Substitutions in a minibinder designed against profilin

The starting design is a 90-residue minibinder with three helices, modelled against profilin from Boreoeutheria.

Target sequence: MSQLHNLLLDSLLGTKHIDSAALIKLQEKSLCVTSPGFNIMPSDIQTLVNGFAKNPLQTRREGLYFKEKDYKCVRADDYSLYAKNGNTGVVVVKTRLHLLVATYVAGMYPSICVEATEKLGEYLRKKGN

Starting binder sequence: QLTAAEIRDALKAAKESFQKFLDRFARYFDDGDDDDDDGDGFYYFYDFYGDDGGDFTPEDLPRFREAAKKAADHFSKQIDILAELMEAEQ

Modelled complex:
Amino acid sequence: MSQLHNLLLDSLLGTKHIDSAALIKLQEKSLCVTSPGFNIMPSDIQTLVNGFAKNPLQTRREGLYFKEKDYKCVRADDYSLYAKNGNTGVVVVKTRLHLLVATYVAGMYPSICVEATEKLGEYLRKKGN
Amino acid sequence: QLTAAEIRDALKAAKESFQKFLDRFARYFDDGDDDDDDGDGFYYFYDFYGDDGGDFTPEDLPRFREAAKKAADHFSKQIDILAELMEAEQ
């Protein structure tokens, strides 16, 4: 079970344009799996879940406070939340049962991070996950 | 309730989409925007690299193409690893 979750996250990390990644269970508001050193706290999980439950307009106005940093919203809708702080950023994709989270840092291409995360999340969503 | 088959199919879809969009994306920067039938694959690029946000230069384009190719190759390798894992589960 966790081997499959780890393989999914390793597929993102191995692009070399994702620094940290995590899979979150929406209903339980808990981590399924996270990459090493990606220390997501319960309050961070709540913030990400609330980013989709709140009015997307509010998220676009207020940004995202995640892991003790303020990120400016780049995009927020029912299924996707992109935010950045300088050359770093976070990409969150919502499926029926999960959030797929990926971060990037300086030297990484945000567009590659987004494309990888979105396409994996999109397909999992189509399969009911 | 992620299954091995679902993850395999997701990795295949990502690989194919990644190749298509990144190839068009690289061509768009190389040729300008003369090809409009591919236009929806780049919207988040401008969200990140817009008027005042990006250091994306023409010199980045070859590096970006190589990065995209390596990403697609990585998804292929992950598909192979998953296939071995699925076989070992028998």

Binder helix 1 lies along the target's C-terminal helix, from Ile112 to Lys127. Helix 2 sets binder Tyr44 and Phe48 against the target's sheet around Tyr82. Helix 3 runs from target Tyr109 to the N-terminal helix, where binder His74, Phe75 and Gln78 gather around target Ser11. All structures here are computer models, and every effect on binding is predicted from them rather than measured. Each variant is made from the parent sequence, meaning the best design up to that point.

1. R24K/G50R alters binder Arg24 in helix 1 and Gly50 in the loop after helix 2, neither of which keeps a contact with the target. The variant underperforms the starting design in silico. It cannot be placed reliably on profilin, so contacts offer no explanation, although the loop may need the backbone freedom of glycine.

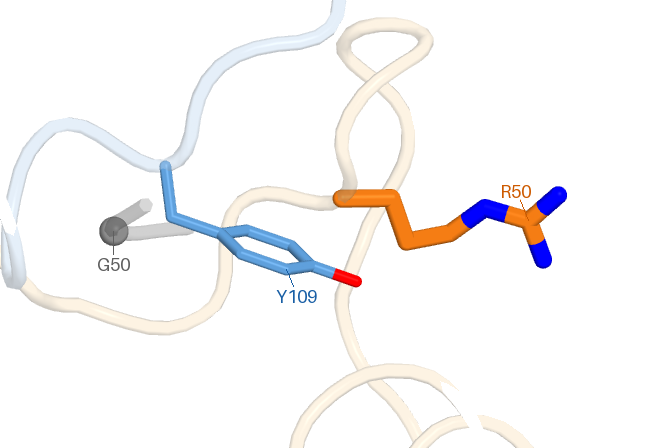
G50R near target Tyr109, overlaid on the parent's pose, with the old residue gray, the new one orange and the target blue. The close-ups each come from a single predicted structure, whose polar contacts are dashed; some don't hold up in repeat predictions, and the text doesn't count them.

2. Y49G/G50R combines the same arginine with removal of the binder's Tyr49 ring, which rests on target Pro110. The pair is expected to reduce affinity greatly, and no dependable binding mode emerges. Losing the ring against proline may add to a disturbance of the loop, but neither substitution is tested alone.

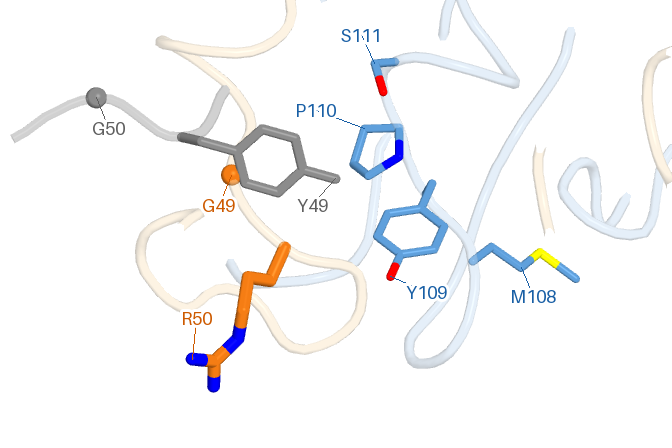
Y49G/G50R beside target Met108, Tyr109, Pro110 and Ser111.

3. F18L replaces a phenylalanine of binder helix 1 that lies against target Ile112, Glu115 and Ala116. It is expected to enhance affinity, and the variant becomes the parent sequence. Leucine retains only the Glu115 contact, but binder Ile7 now reaches target Leu8, and binder Leu11 meets target Ser11 and Leu120. A few contacts lapse, including binder Phe21 with target Glu115. The smaller side chain probably lets helix 1 settle better against the target's two terminal helices.

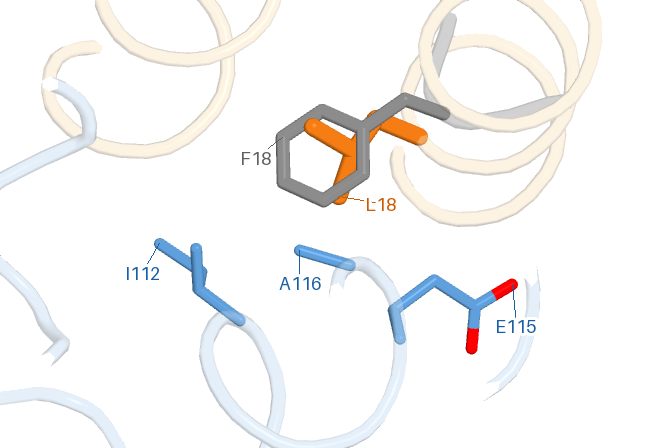
F18L with target Ile112, Glu115 and Ala116.

4. In L11F/D60N, the residues replaced are binder Leu11, seated on target Ser11 and Leu120, and binder Asp60 in helix 3, which grazes target Tyr109. The variant underperforms by a wide margin in silico. Phe11 adds target Leu7 and Leu8 to its neighbors, while Asn60 remains peripheral. However, binder Ile7 loses target Leu8, and binder Gln78 loses its hydrogen bond to target Ser11. The ring may crowd nearby residues, though the lost charge at position 60 could also matter.

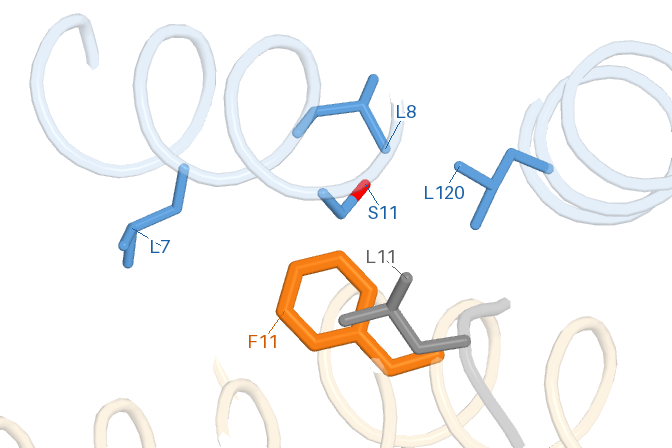
L11F among target Leu7, Leu8, Ser11 and Leu120.

5. F75T puts threonine in binder helix 3, where Phe75 spans target Ser11, Thr15 and Ala116. This is expected to reduce affinity sharply. The binder has no well-defined placement, which suggests that a short, polar side chain cannot replace a ring bridging two target helices.

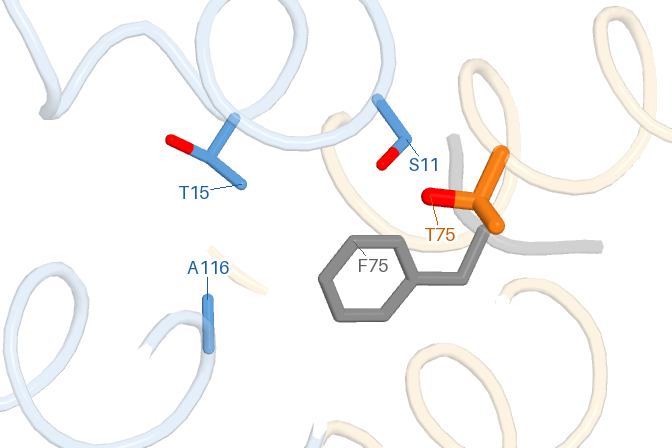
F75T with target Ser11, Thr15 and Ala116.

6. D9N/A14D changes two residues in binder helix 1: Asp9, which touches target Tyr123, and Ala14, which touches target Leu120. In silico, it underperforms the parent sequence heavily. Neither new residue holds a contact, the binder shifts, and its Glu6 parts from target Lys127 and Asn129. A carboxylate facing hydrophobic Leu120 is a plausible cause, although the two substitutions are not separated.

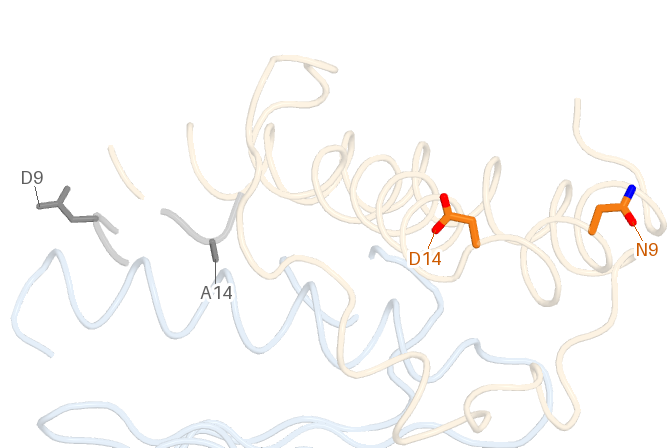
D9N/A14D, with the parent binder overlaid on the variant's pose and no target residue near enough to draw.

7. Near the end of binder helix 3, L85Y replaces a leucine that only skims target Gln3 and Leu7. The substitution is expected to reduce affinity. Tyrosine lies against target Gln3 and Leu4, while at target Glu115 packing by binder Phe21 replaces that by Ser17. These small changes do not clearly explain the result.

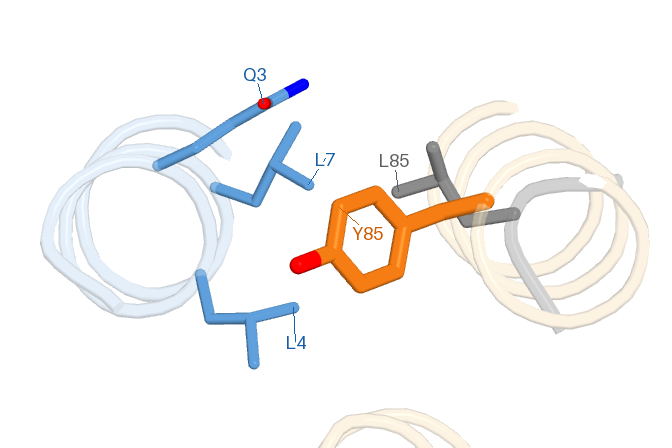
L85Y beside target Gln3, Leu4 and Leu7.

8. L11Y exchanges the binder leucine on target Ser11 and Leu120 for tyrosine. The variant strongly underperforms in silico. Tyr11 finds no lasting contact, binder Ile7 loses target Leu8, and the hydrogen bond from binder Glu6 to target Asn129 disappears. Together with the variant containing L11F, this suggests a site that accommodates leucine better than a rigid aromatic ring.

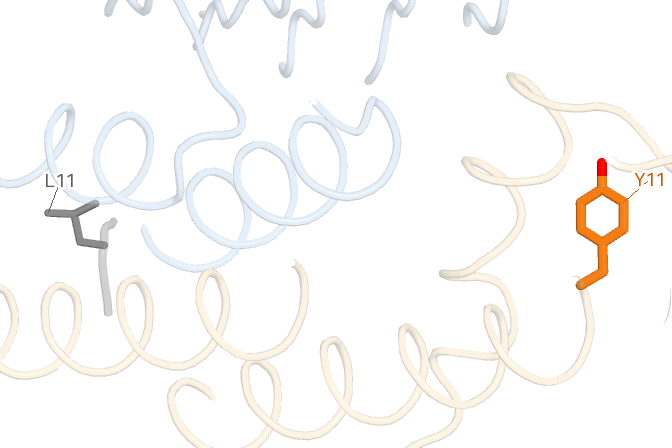
L11Y, with the parent binder superposed on the variant's pose and no target residue within drawing range.

9. L2I/Q78K involves binder Leu2, a loop residue against target His5, Leu124 and Asn129, and binder Gln78, which hydrogen-bonds to target Ser11 and the Leu7 backbone. Predicted affinity is essentially unchanged, and the parent sequence is retained. Ile2 keeps Leu124 and Asn129, while Lys78 lies against target Asp10 and Ser11 without those hydrogen bonds. Either the bonds contribute little, or gains such as a lysine near acidic Asp10 offset their loss.

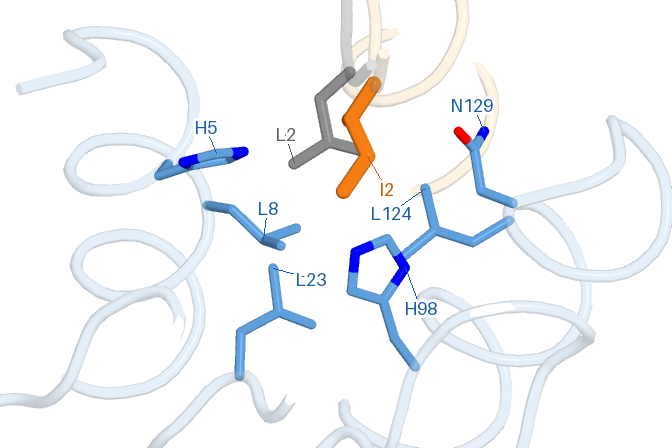
L2I with target His5, Leu8, Leu23, His98, Leu124 and Asn129.

10. E6R/A14I reverses the charge of binder Glu6, which touches target Lys127 and hydrogen-bonds to Asn129, and enlarges binder Ala14 opposite target Leu120. The combination is expected to reduce affinity. Arg6 contacts target Tyr123 and Lys127, Ile14 reaches target Ala116, Lys119 and Leu120, and binder Arg24 gains a salt bridge to target Glu115. Yet binder Ala10 and Leu11 both lose Leu120. Isoleucine may prop the helices apart, or arginine may be repelled by Lys127.

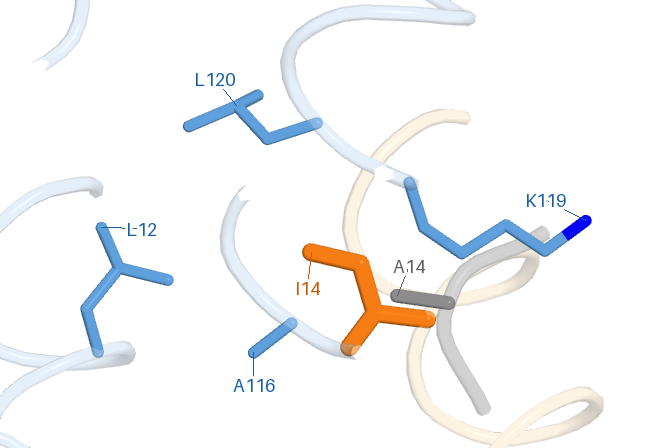
A14I facing target Leu12, Ala116, Lys119 and Leu120.

11. L18N/F48V replaces binder Leu18, next to target Glu115, and binder Phe48, nestled among target Val74, Tyr82, Tyr104, Pro110 and Val114. The variant underperforms severely in silico. The binder shifts, Asn18 hardly reaches Glu115, and Val48 picks up target Ser111 but loses Val74 and Tyr104. Valine is probably too short to fill this hydrophobic pocket, though the polar asparagine may share responsibility.

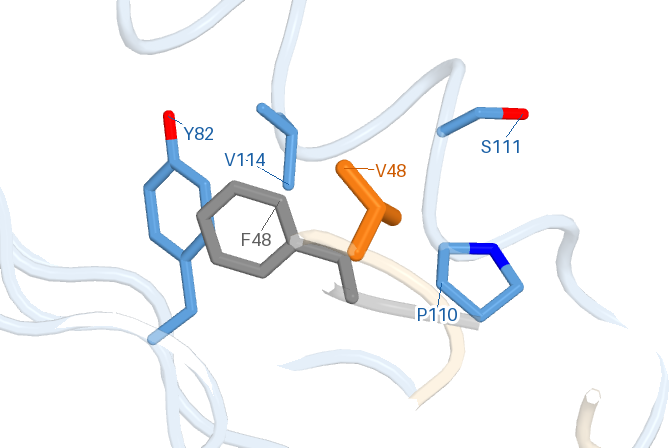
F48V with target Tyr82, Pro110, Ser111 and Val114, the parent binder overlaid on the variant's pose.

12. R24L removes a positive charge from binder helix 1 at a position with no persistent target contact. It is expected to reduce affinity. Leu24 likewise stays unengaged, but packing changes elsewhere, and binder Leu11 leaves target Ser11 and Leu120. The effect appears indirect, perhaps through the seating of helix 1.

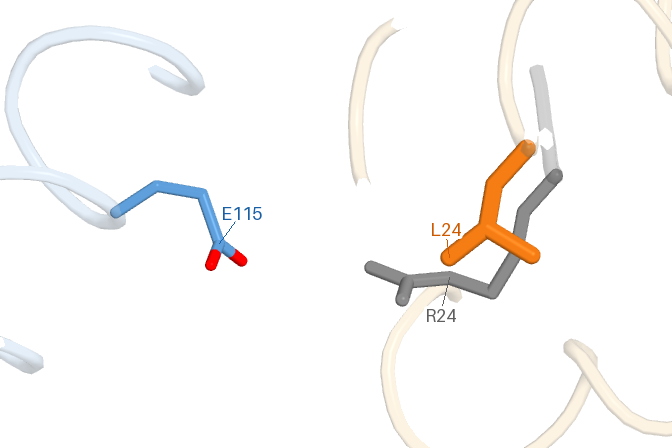
R24L and target Glu115.

13. A10E introduces glutamate where binder Ala10 fits against target Leu120 and Tyr123. In silico, the variant underperforms by a large margin. Glu10 makes no stable contact, and the binder moves, separating its Leu2 from target His5 and its Glu6 from target Lys127 and Asn129. This close, largely nonpolar site probably has no room for a long, charged side chain.

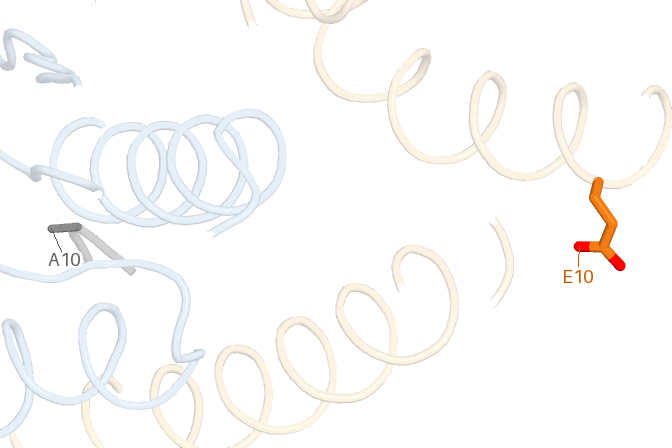
A10E, with the parent binder laid over the variant's pose and no target residue close enough to show.

14. F75K/L85I changes binder Phe75, which rests on target Ser11, Thr15 and Ala116, and binder Leu85, at the fringe of target Gln3 and Leu7. The pair is expected to reduce affinity greatly, and the modelled placement is unreliable. The resemblance to F75T points to loss of the bridging ring, although a contribution from L85I cannot be excluded.

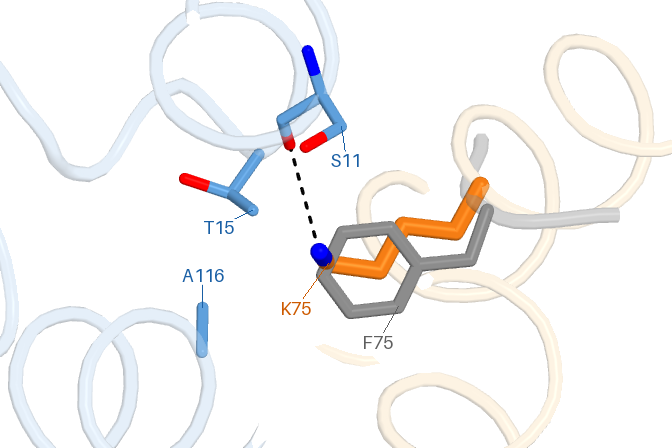
F75K with target Ser11, Thr15 and Ala116.

15. A10G/K20G places two glycines in binder helix 1, replacing Ala10, against target Leu120 and Tyr123, and Lys20, which has no regular partner on profilin. The variant outperforms in silico and becomes the parent sequence, with F18L retained. Gly10 only brushes those two residues, Gly20 makes no steady contact, and binder Asp9 gains a hydrogen bond to target Tyr123. Although glycine usually destabilizes helices, removing the methyl group may ease the fit around Tyr123. The share due to each substitution is unknown.

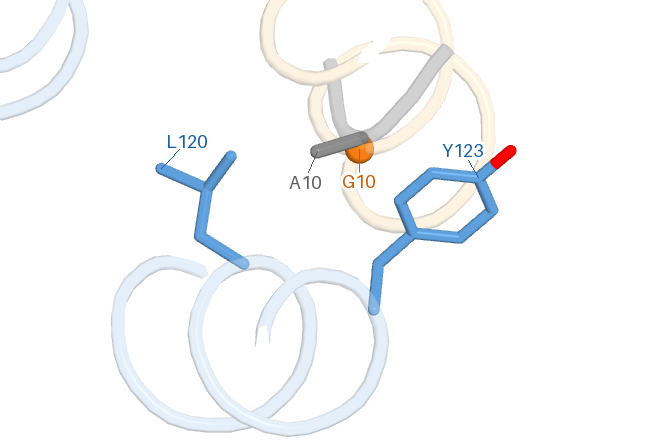
A10G opposite target Leu120 and Tyr123.

16. S17M replaces a serine in binder helix 1 that hydrogen-bonds to target Glu115 and touches Lys119. Relative to the new parent sequence, it is expected to reduce affinity. Methionine lies against Glu115 but keeps neither earlier interaction. A small hydroxyl donor likely suits this charged patch better than a long nonpolar chain.

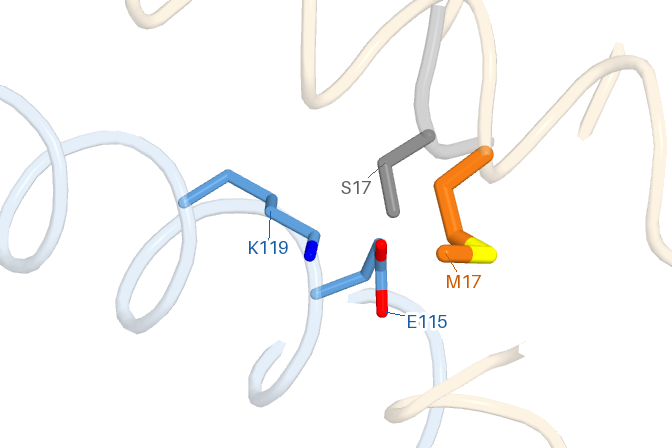
S17M with target Glu115 and Lys119.

17. L82Y enlarges a leucine in binder helix 3 that lightly touches target Leu4 and Leu7. The variant strongly underperforms in silico. Tyrosine engages both leucines and hydrogen-bonds to the backbone of target Leu8, but binder Leu2 loses target Leu4 and His5, and binder Glu6 loses target Lys127. The ring appears to gain its contacts by displacing the binder's N-terminal end.

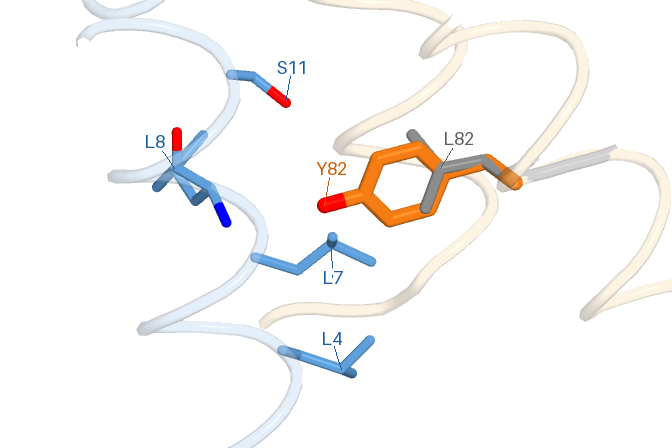
L82Y among target Leu4, Leu7, Leu8 and Ser11.

18. G10L/H74K alters binder Gly10, just in reach of target Leu120 and Tyr123, and binder His74, which hydrogen-bonds to the backbone of target Asp10 and Ser11 and covers Ser11, Gly14 and Thr15. It is expected to reduce affinity sharply, and no trustworthy pose results. Leucine may be too bulky for position 10, and lysine may fail to reproduce histidine's flat fit against the helix. Either could account for the outcome.

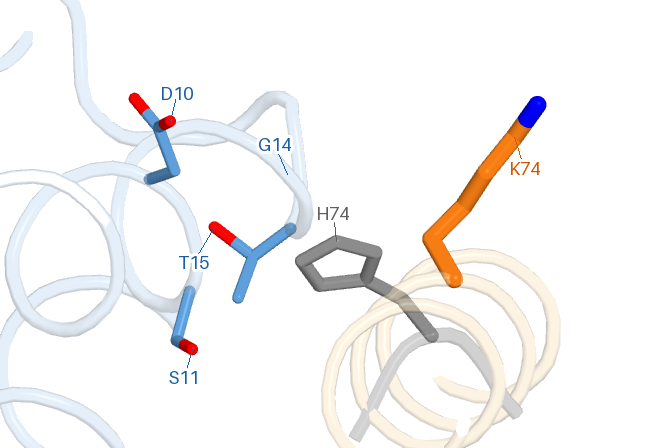
H74K with target Asp10, Ser11, Gly14 and Thr15.

The best design overall is variant 15, which carries A10G/F18L/K20G. It far outperforms the starting design in silico, and its interface is predicted with confidence.

Final binder sequence: QLTAAEIRDGLKAAKESLQGFLDRFARYFDDGDDDDDDGDGFYYFYDFYGDDGGDFTPEDLPRFREAAKKAADHFSKQIDILAELMEAEQ

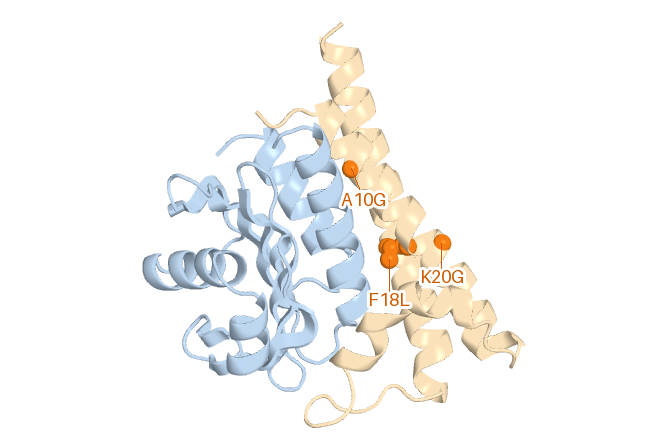
The final complex, with profilin pale blue, the binder pale orange and the residues changed by A10G/F18L/K20G as orange spheres.

The predictions favor a binder with two aromatic anchors: Phe75, between the target's terminal helices at Thr15 and Ala116, and Phe48, in the pocket lined by target Val74, Tyr82, Tyr104, Pro110 and Val114. Only the first is supported by a single substitution. Along binder helix 1, they favor leucine over aromatic residues at positions 11 and 18, and a small hydrogen-bond donor at 17 for target Glu115. Facing target Leu120, they favor very small residues, glycine or alanine at binder position 10 and alanine at 14, though much of that evidence comes from paired substitutions. Binder Glu6, Asp9 and His74 supply further modelled hydrogen bonds, while positions 2 and 78 tolerate the one pair of changes tried.

The changes to avoid, on these predictions, are charge or bulk at binder positions 10 and 14, loss of either anchor ring, tyrosine at 82 or 85, and leucine in place of Arg24. Larger side chains often gain local contacts while others are lost elsewhere, so the favored residues are those that let the whole binder stay seated against profilin.